User: How can an antibody grip a site made mostly of loops, where acidic and basic side chains lie among exposed backbone and aromatic rings? The target is the protein with UniProt accession Q39962.

Target sequence: DPTDGFTEVPLTEDNFVIQKPYDKPLNDRYSYKNGIRRLWVYENDKPFKVGSPTRPRTEIRIKGHDYSSGVWQFEGQVHVPEGTSGVTVMQVFGAVNKATALQLRVYNGDLKSYKSNSVATDIYNKWLRVNVIHKVGKGEITVFINGQQKLVVNDDGPAEHYFKCGVYAAPDGSSNYMESRWKNIKLYKSDNK

Starting Fv: VH: QVQLVQSGAEVKKPGASVKVSCKASGYTFTEYWYMAWVRQAPGQGLEWMGLIYPSSGSTWYAQKFQGRVTMTRDTSTSTVYMELSSLRSEDTAVYYCARGYYDEWMDYWGQGTLVTVSS VL: EIVLTQSPDFQSVTPKEKVTITCQASQSIGDFLLWYQQKPDQSPKLLIKDAEESTVGVPSRFSGSGSGTDFTLTINSLEAEDAATYYCQQYDRYRGLTFGGGTKVEIK

Computed backbone of the complex, before any changes:
């Protein structure tokens, strides 16, 4: 199990900060019912910040546990309804050459690292358990789906890092409507370096 | 290794223009970065002048500098430029470039360029 | 454009004593407030992001607090190397990444 040898880092609602179109009240793009966080956005929505050229998003920014060393793990279960495509659903923020060390994107029912490495196929309308381990000292990120290792990539050098999940329209184009549902979001840290 | 290397110090007369360069290296210049320009007159605070998005060339300028400042970039040399016209003595300052990722803080600064405007 | 008003402009403080610096925004900026330290002849150094999160290598004596319009930087026990000018900056709105006017801190 990818969580073997890790200690859970407690999260409260204060740690789940929602980034959303700047002109929308929270409930227009986010809901939390029965343990399930629903995040959605439209292609024509405003960016997160006034004056920003970024694409629309509704994302959980996990706050209070930014890191630059050690071994950290994100865990969550994601459900993506059919029709959502061209969207980032999970990311590891922070890198030297670009903003992120990892983006997991959905393209037509396939989950990929950015636009290239396939991580899972036929993902629509079912729950997937996602685990992402970042070994900062080795510059290495490992992705697990349903407990099985699917991808190992190098990060892009030293930075302050944090985890995000939700929906963020990809730069190469997106569906008109984008949604992901998340449950059981947890953060872990390894006692080993 | 990210570096922002600015052009050298300049001495100008009132009414002239100055063009300061900021050459970026160690990262993909045309990804989702902005380059901000910030100046600091002797003994004074930091003053934001504007920014440019190198990928598109889009700019946003502080109201105080509208009509006097122009920011451009050359993607083939990974260089941004800031040109300030109709110089006055109060434009004497150190001019900094600084990059940041879209929607995030500025993480790397250039070394600064002293521009002196004297009659 | 958002105006950031820092207070005080200047403090002369006995070593080991507490320094408090305030920054007030003309409109709410959530927690998108940065604190910088600048020493003579140097570029500014980021100390605190998002109002209260220390960046890598920042001593624990530095802390930030606040949200909305009222923010505070605190140095709990001033050290000699902390003599510098401190600036706040907002990054909620990118049509004006404005700075506060600065607070110079000297050792008494």
């Amino acid at each position: 199990d990818p969580t073997d040898g890790f200690t859970e880092v407690p999260l409260t609602e204060d740690n789940f900060v929602i980034q959303k179109p700047y002109d929308k009240p929270l409930n227009d793009r986010y809901s939390y019912k029965n343990g399930i966080r629903r995040l959605w956005v439209y292609e024509n929505d405003k960016p997160f910040k006034v004056g920003s050229p970024t694409r629309p998003r509704t994302e959980i920014r996990i706050k209070g546990h930014d890191y630059s060393s050690g071994v950290w793990q994100f865990e969550g279960q994601v459900h993506v309804p059919e029709g959502t495509s061209g969207v980032t659903v999970m990311q590891v923020f922070g890198a030297v050459n670009k903003a992120t060390a990892l983006q997991l994107r959905v393209y037509n029912g396939d989950l990929k690292s950015y636009k290239s490495n396939s991580v899972a196929t036929d993902i629509y309308n079912k729950w997937l358990r996602v685990n992402v381990i970042h070994k900062v000292g080795k510059g290495e990120i490992t992705v697990f789906i349903n407990g099985q290792q699917k991808l190992v990539v190098n990060d892009d050098g030293p930075a302050e890092h944090y985890f995000k999940c939700g929906v963020y329209a990809a730069p190469d184009g997106s569906s008109n409507y984008m949604e992901s549902r998340w449950k059981n979001i947890k953060l872990y840290k390894s006692d080993n370096k | 290794q990210v570096q922002l290397v600015q052009s050298g110090a300049e001495v100008k007369k009132p009414g002239a223009s100055v063009k300061v360069s900021c050459k970026a290296s160690g990262y993909t210049f045309t990804e989702y970065w902005y380059m901000a320009w910030v100046r600091q007159a002797p003994g004074q605070g930091l003053e934001w002048m504007g920014l440019i998005y190198p990928s598109s060339g889009s700019t946003w300028y502080a109201q105080k500098f509208q009509g006097r400042v122009t920011m451009t970039r050359d993607t083939s040399t990974s260089t941004v430029y800031m040109e300030l016209s109709s110089l006055r003595s109060e434009d004497t300052a150190v001019y900094y470039c600084a990059r940041g990722y879209y929607d995030e803080w500025m993480d790397y600064w250039g070394q600064g360029t002293l521009v002196t405007v004297s009659s | 454009e958002i105006v950031l008003t820092q207070s005080p402009d200047f403090q002369s403080v006995t070593p080991k004593e507490k320094v408090t610096i305030t920054c007030q925004a003309s409109q709410s900026i959530g927690d998108f407030l940065l604190w910088y330290q600048q020493k003579p002849d140097q570029s500014p150094k980021l100390l605190i992001k998002d109002a209260e999160e220390s960046t890598v290598g920042v001593p624990s004596r530095f802390s930030g607090s606040g949200s909305g319009t009222d923010f505070t930087l605190t140095i709990n026990s001033l050290e000699a190397e902390d003599a510098a000018t401190y600036y706040c900056q907002q990054y909620d709105r990118y049509r004006g990444l404005t700075f506060g006017g600065g607070t110079k801190v000297e050792i008494k």

Model: It has to balance charge, hydrogen bonding and shape. All structures and outcomes here are computed predictions, not measurements. H: and L: mark the binder's heavy and light chains, target residues have no prefix, and numbering runs sequentially along each chain.

User: In CDR-L3, L:R95 rests against G51. Is the L:R95H design expected to keep, gain or lose binding?

Model: It is likely to keep it. Histidine still meets G51, though hydrogen bonds from H:Y53 and L:Y94 to that loop disappear. The starting design remains the template, the one on which the next substitution is made.

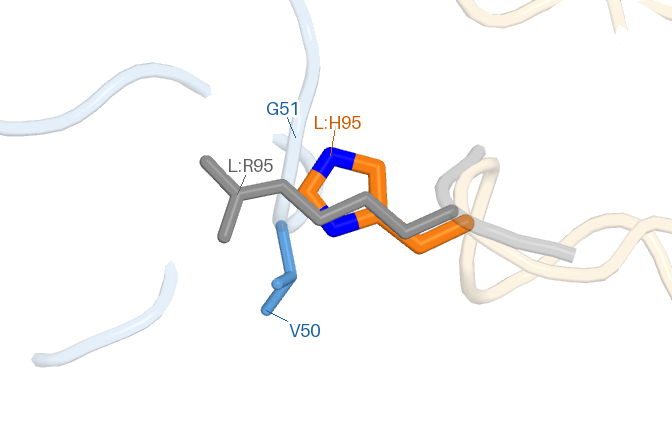
L:R95H beside V50 and G51, with the old side chain gray, the new one orange and target residues blue. Throughout, dashed lines are the polar contacts of just the one model drawn; the text goes by what most predictions agree on, which may be fewer bonds.

User: H:E31 in CDR-H1 only grazes N97. Is binding impaired by H:E31T?

Model: Yes, predicted binding is impaired, so the template stays. The threonine cannot be placed reliably, and so faint an original contact does not explain the loss.

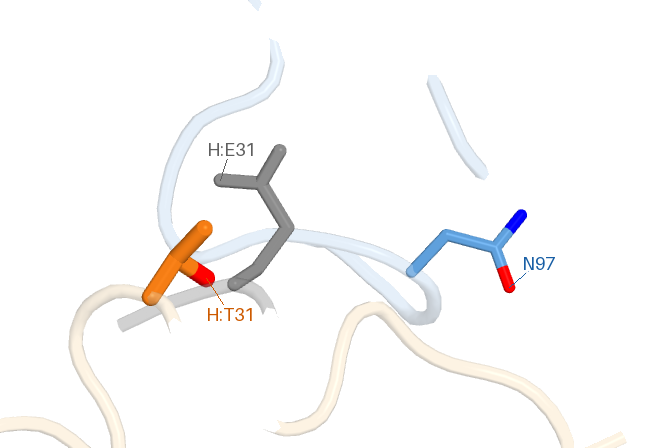
H:E31T shown with target N97.

User: Returning to L:R95 and its contact with G51, does L:R95P improve or worsen binding?

Model: It greatly improves predicted binding, and this design becomes the template. Proline makes no stable target contact here, so its ring may help by restricting CDR-L3 to a suitable shape.

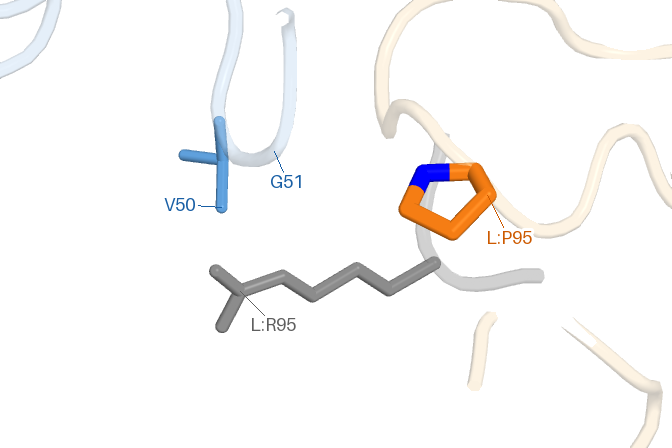
L:R95P shown with target V50 and G51.

User: H:E104 in CDR-H3 lies against F93 and hydrogen-bonds to Y162. Indicate whether H:E104K raises, lowers or preserves binding.

Model: It lowers modelled binding, so glutamate stays. Lysine still touches F93 but trades the Y162 bond for one to the E160 backbone. Neighbouring H:Y102 and H:D103 lose contacts with P53 and K49 respectively, suggesting that the charge reversal unsettles the loop.

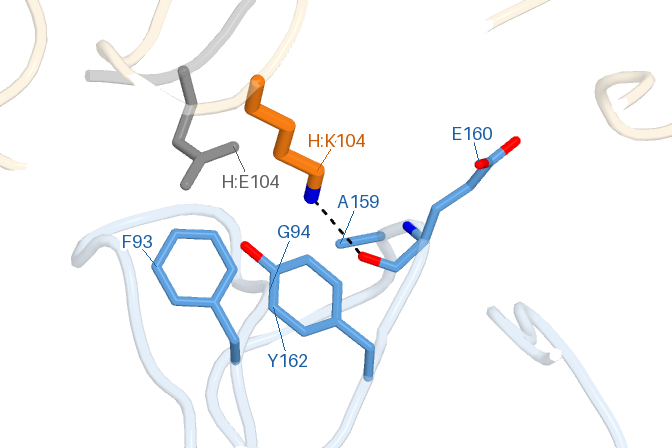
H:E104K shown with target F93, E160 and Y162.

User: L:R93 in CDR-L3 just brushes V50. Should L:R93H keep, gain or lose binding?

Model: It is expected to keep it. Histidine settles against V50 and L:E52 gains a salt bridge to K63, without evident net benefit. The template is unchanged.

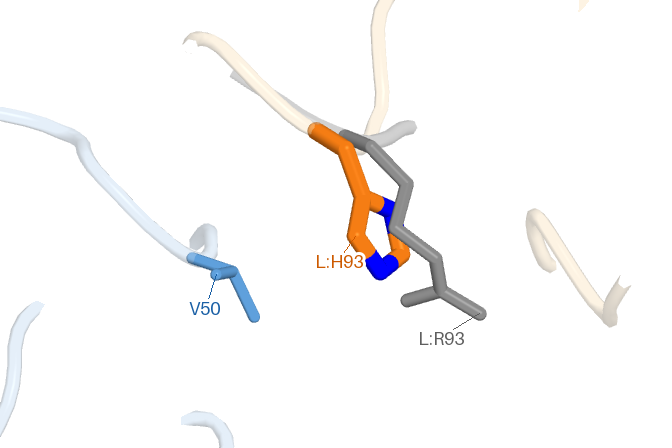
L:R93H shown with target V50.

User: Is binding impaired by L:R93Y, which replaces that same arginine at the edge of V50?

Model: Not at all; predicted binding is enhanced, and tyrosine joins the template. It packs against V50, while H:Y53 and H:W60 gain hydrogen bonds to the G51 backbone. Histidine also reaches V50, so the advantage may lie in how the larger ring seats this target loop.

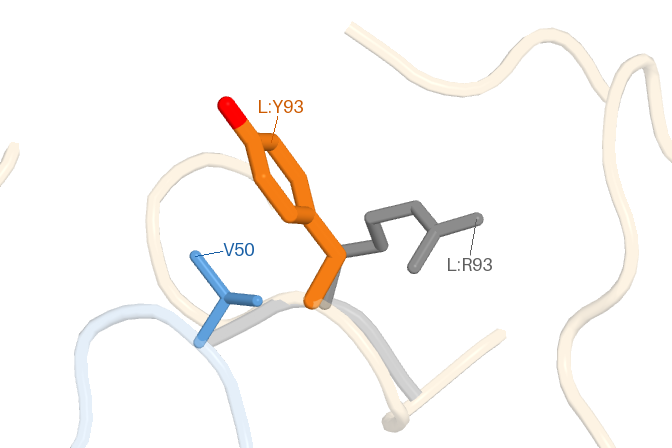
L:R93Y shown with target V50.

User: L:D50 in CDR-L2 forms a salt bridge with R61 and a backbone hydrogen bond to K63, but sits near the like-charged D66. Does L:D50W improve or worsen binding?

Model: It sharply worsens computed binding and is set aside. No reliable placement emerges for tryptophan, whose double ring may be too bulky here.

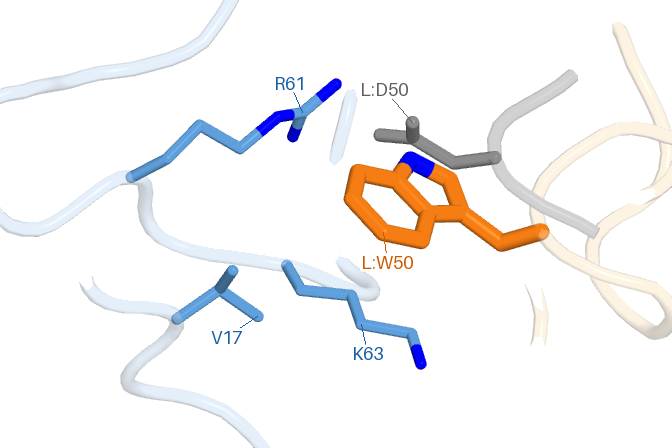
L:D50W shown with target V17, R61 and K63.

User: L:F32 in CDR-L1 leans on F48 and K49. Does L:F32D raise, lower or preserve binding?

Model: It preserves predicted binding. Aspartate forms a salt bridge with K49, which plausibly offsets the lost aromatic packing. The template retains phenylalanine.

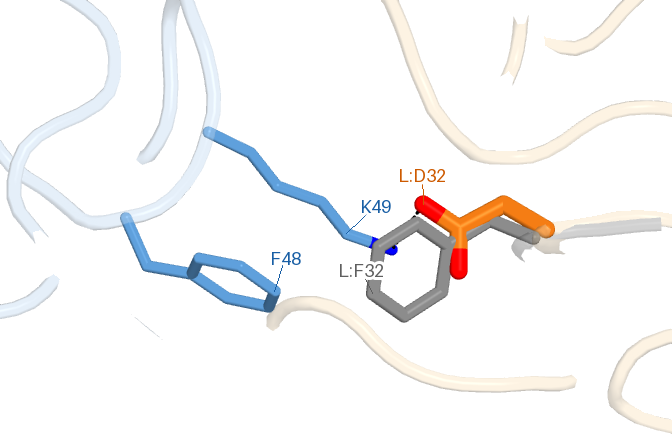
L:F32D shown with target F48 and K49.

User: L:E53 in CDR-L2 hydrogen-bonds to the G64 backbone and lies against G64 and the acidic D66. Would L:E53T keep, gain or lose binding?

Model: It is expected to lose binding, so glutamate stays. Threonine hardly reaches K63 and G64, and the L:V56 backbone bond to E160 disappears. Reach seems to matter more than relieving repulsion from D66.

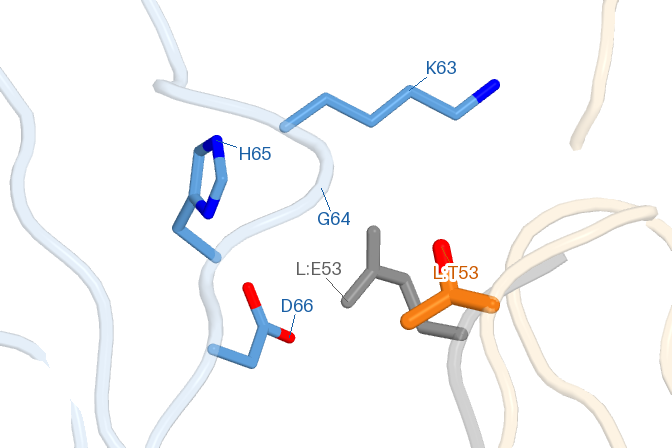
L:E53T shown with target K63, G64, H65 and D66.

User: L:D50 still pairs with R61 and bonds to K63. Is binding impaired by L:D50Y?

Model: No, modelled binding is enhanced, and this design becomes the template. Tyrosine lies against R61 and K63, while H:Y101 gains contacts with G94 and A95. A single ring may fit along these long basic side chains where tryptophan cannot, while also removing a negative charge near D66.

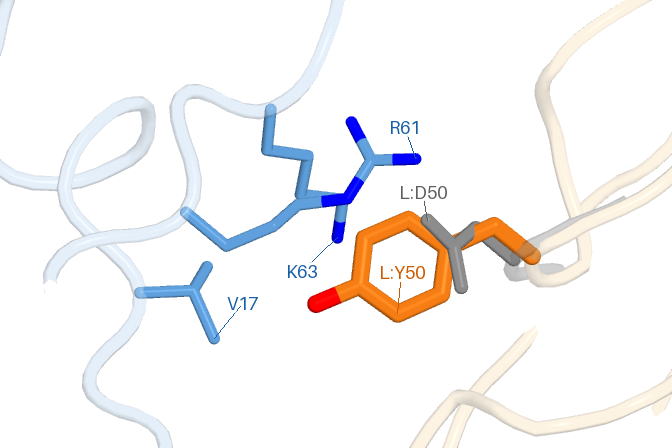
L:D50Y shown with target V17, R61 and K63.

User: In CDR-L2, L:T55 skims E160, while L:V56 touches S68 and bonds to E160 through its own backbone. Can you tell me whether L:T55Y/L:V56R improves or worsens binding?

Model: It slightly improves predicted binding, and both substitutions carry forward. Both new side chains pack against E160, and arginine adds a salt bridge to it while retaining valine's contacts. Fuller engagement of E160 may explain the gain, but neither substitution can be credited alone.

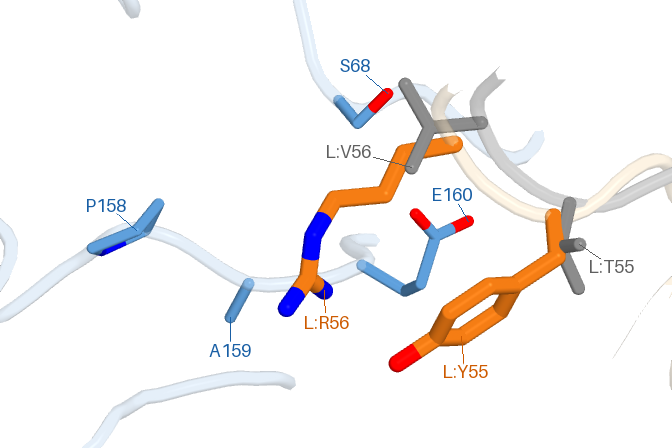
L:T55Y/L:V56R shown with target S68, P158, A159 and E160.

User: In this template, L:P95 rests on V50 and G51. Indicate whether L:P95V raises, lowers or preserves binding.

Model: It probably lowers predicted binding, so proline stays. Valine has no lasting target contact and lacks the ring that may hold CDR-L3 in shape.

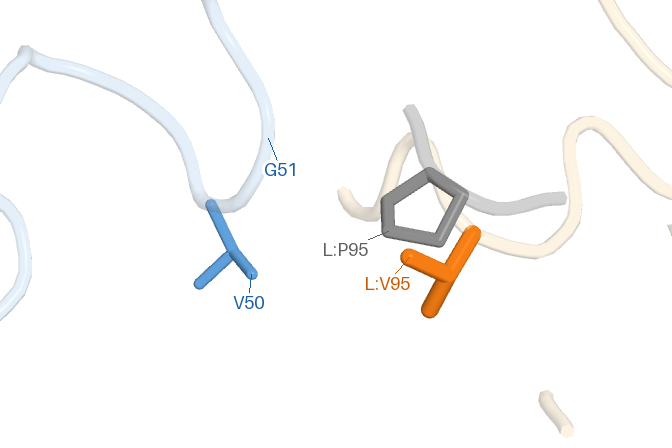
L:P95V shown with target V50 and G51.

User: H:D103 in CDR-H3 hydrogen-bonds to K49, S52 and T54 and forms a salt bridge with R57. L:E53 now bonds to the backbone of G64, H65 and D66. Should H:D103N/L:E53K keep, gain or lose binding?

Model: It is expected to lose binding heavily, and the template stands. Asparagine merely rests against F48 and K49, while lysine holds on to D66 alone. Both polar networks erode, which likely explains the loss, though their shares cannot be separated.

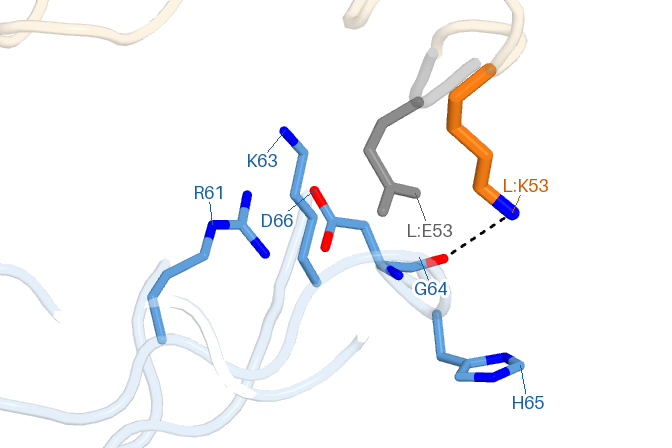
L:E53K shown with target G64, H65 and D66.

User: H:R99 in CDR-H3 hydrogen-bonds to the V96 backbone, and L:R56 touches S68 and pairs with E160. Is binding impaired by H:R99Q/L:R56V?

Model: Yes, predicted binding is severely impaired, so both arginines stay. Neither new residue can be positioned with confidence. Losing the V96 bond, the E160 salt bridge or both could be responsible.

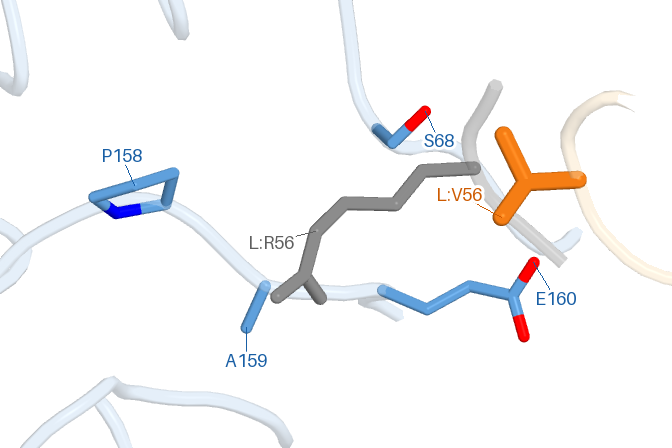
L:R56V shown with target S68, P158, A159 and E160.

User: H:Y102 in CDR-H3 covers P53 and T54, and L:R56 still engages S68 and E160. Does H:Y102K/L:R56V improve or worsen binding?

Model: It greatly worsens computed binding and is not adopted. The placement of both residues is uncertain. An earlier template with L:V56 ranks only slightly below this one, which hints that the lost aromatic packing matters, but H:Y102K is never assessed alone.

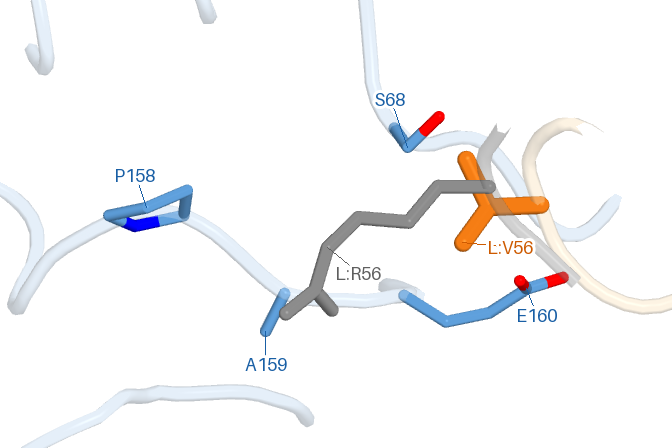
L:R56V shown with target S68 and the stretch from P158 to E160.

User: Which design ranks best overall?

Model: The one carrying L:D50Y/L:T55Y/L:V56R/L:R93Y/L:R95P. It is predicted to bind far better than the start, with a confidently modelled interface.

Final Fv: VH: QVQLVQSGAEVKKPGASVKVSCKASGYTFTEYWYMAWVRQAPGQGLEWMGLIYPSSGSTWYAQKFQGRVTMTRDTSTSTVYMELSSLRSEDTAVYYCARGYYDEWMDYWGQGTLVTVSS VL: EIVLTQSPDFQSVTPKEKVTITCQASQSIGDFLLWYQQKPDQSPKLLIKYAEESYRGVPSRFSGSGSGTDFTLTINSLEAEDAATYYCQQYDYYPGLTFGGGTKVEIK

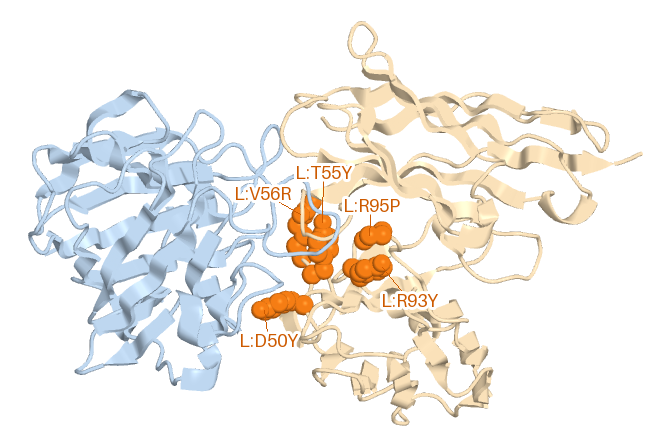
The whole final complex, with the target pale blue, the binder pale orange and side chains that differ from the start as orange spheres.

User: What does this target want from a binder?

Model: The predictions favor proline at L:95 and tyrosine at L:93 against the V50–G51 loop, and tyrosine at L:50 along R61 and K63. L:Y55 and L:R56 together add a little around E160. They also favor keeping glutamate at L:53 to reach the G64–D66 backbone, at H:104 to bond with Y162, and, for unclear reasons, at H:31.

CDR-H3 further supplies H:R99 for the V96 backbone, aromatic H:Y102 for P53 and T54, and acidic H:D103 for S52, T54 and R57, although these are probed only in paired substitutions. L:32 accepts either phenylalanine or aspartate beside K49.

The predictions argue against tryptophan at L:50, a short threonine at L:53, lysine at H:104 and probably valine at L:95, and strongly against the paired substitutions that disturb CDR-H3 and CDR-L2 together.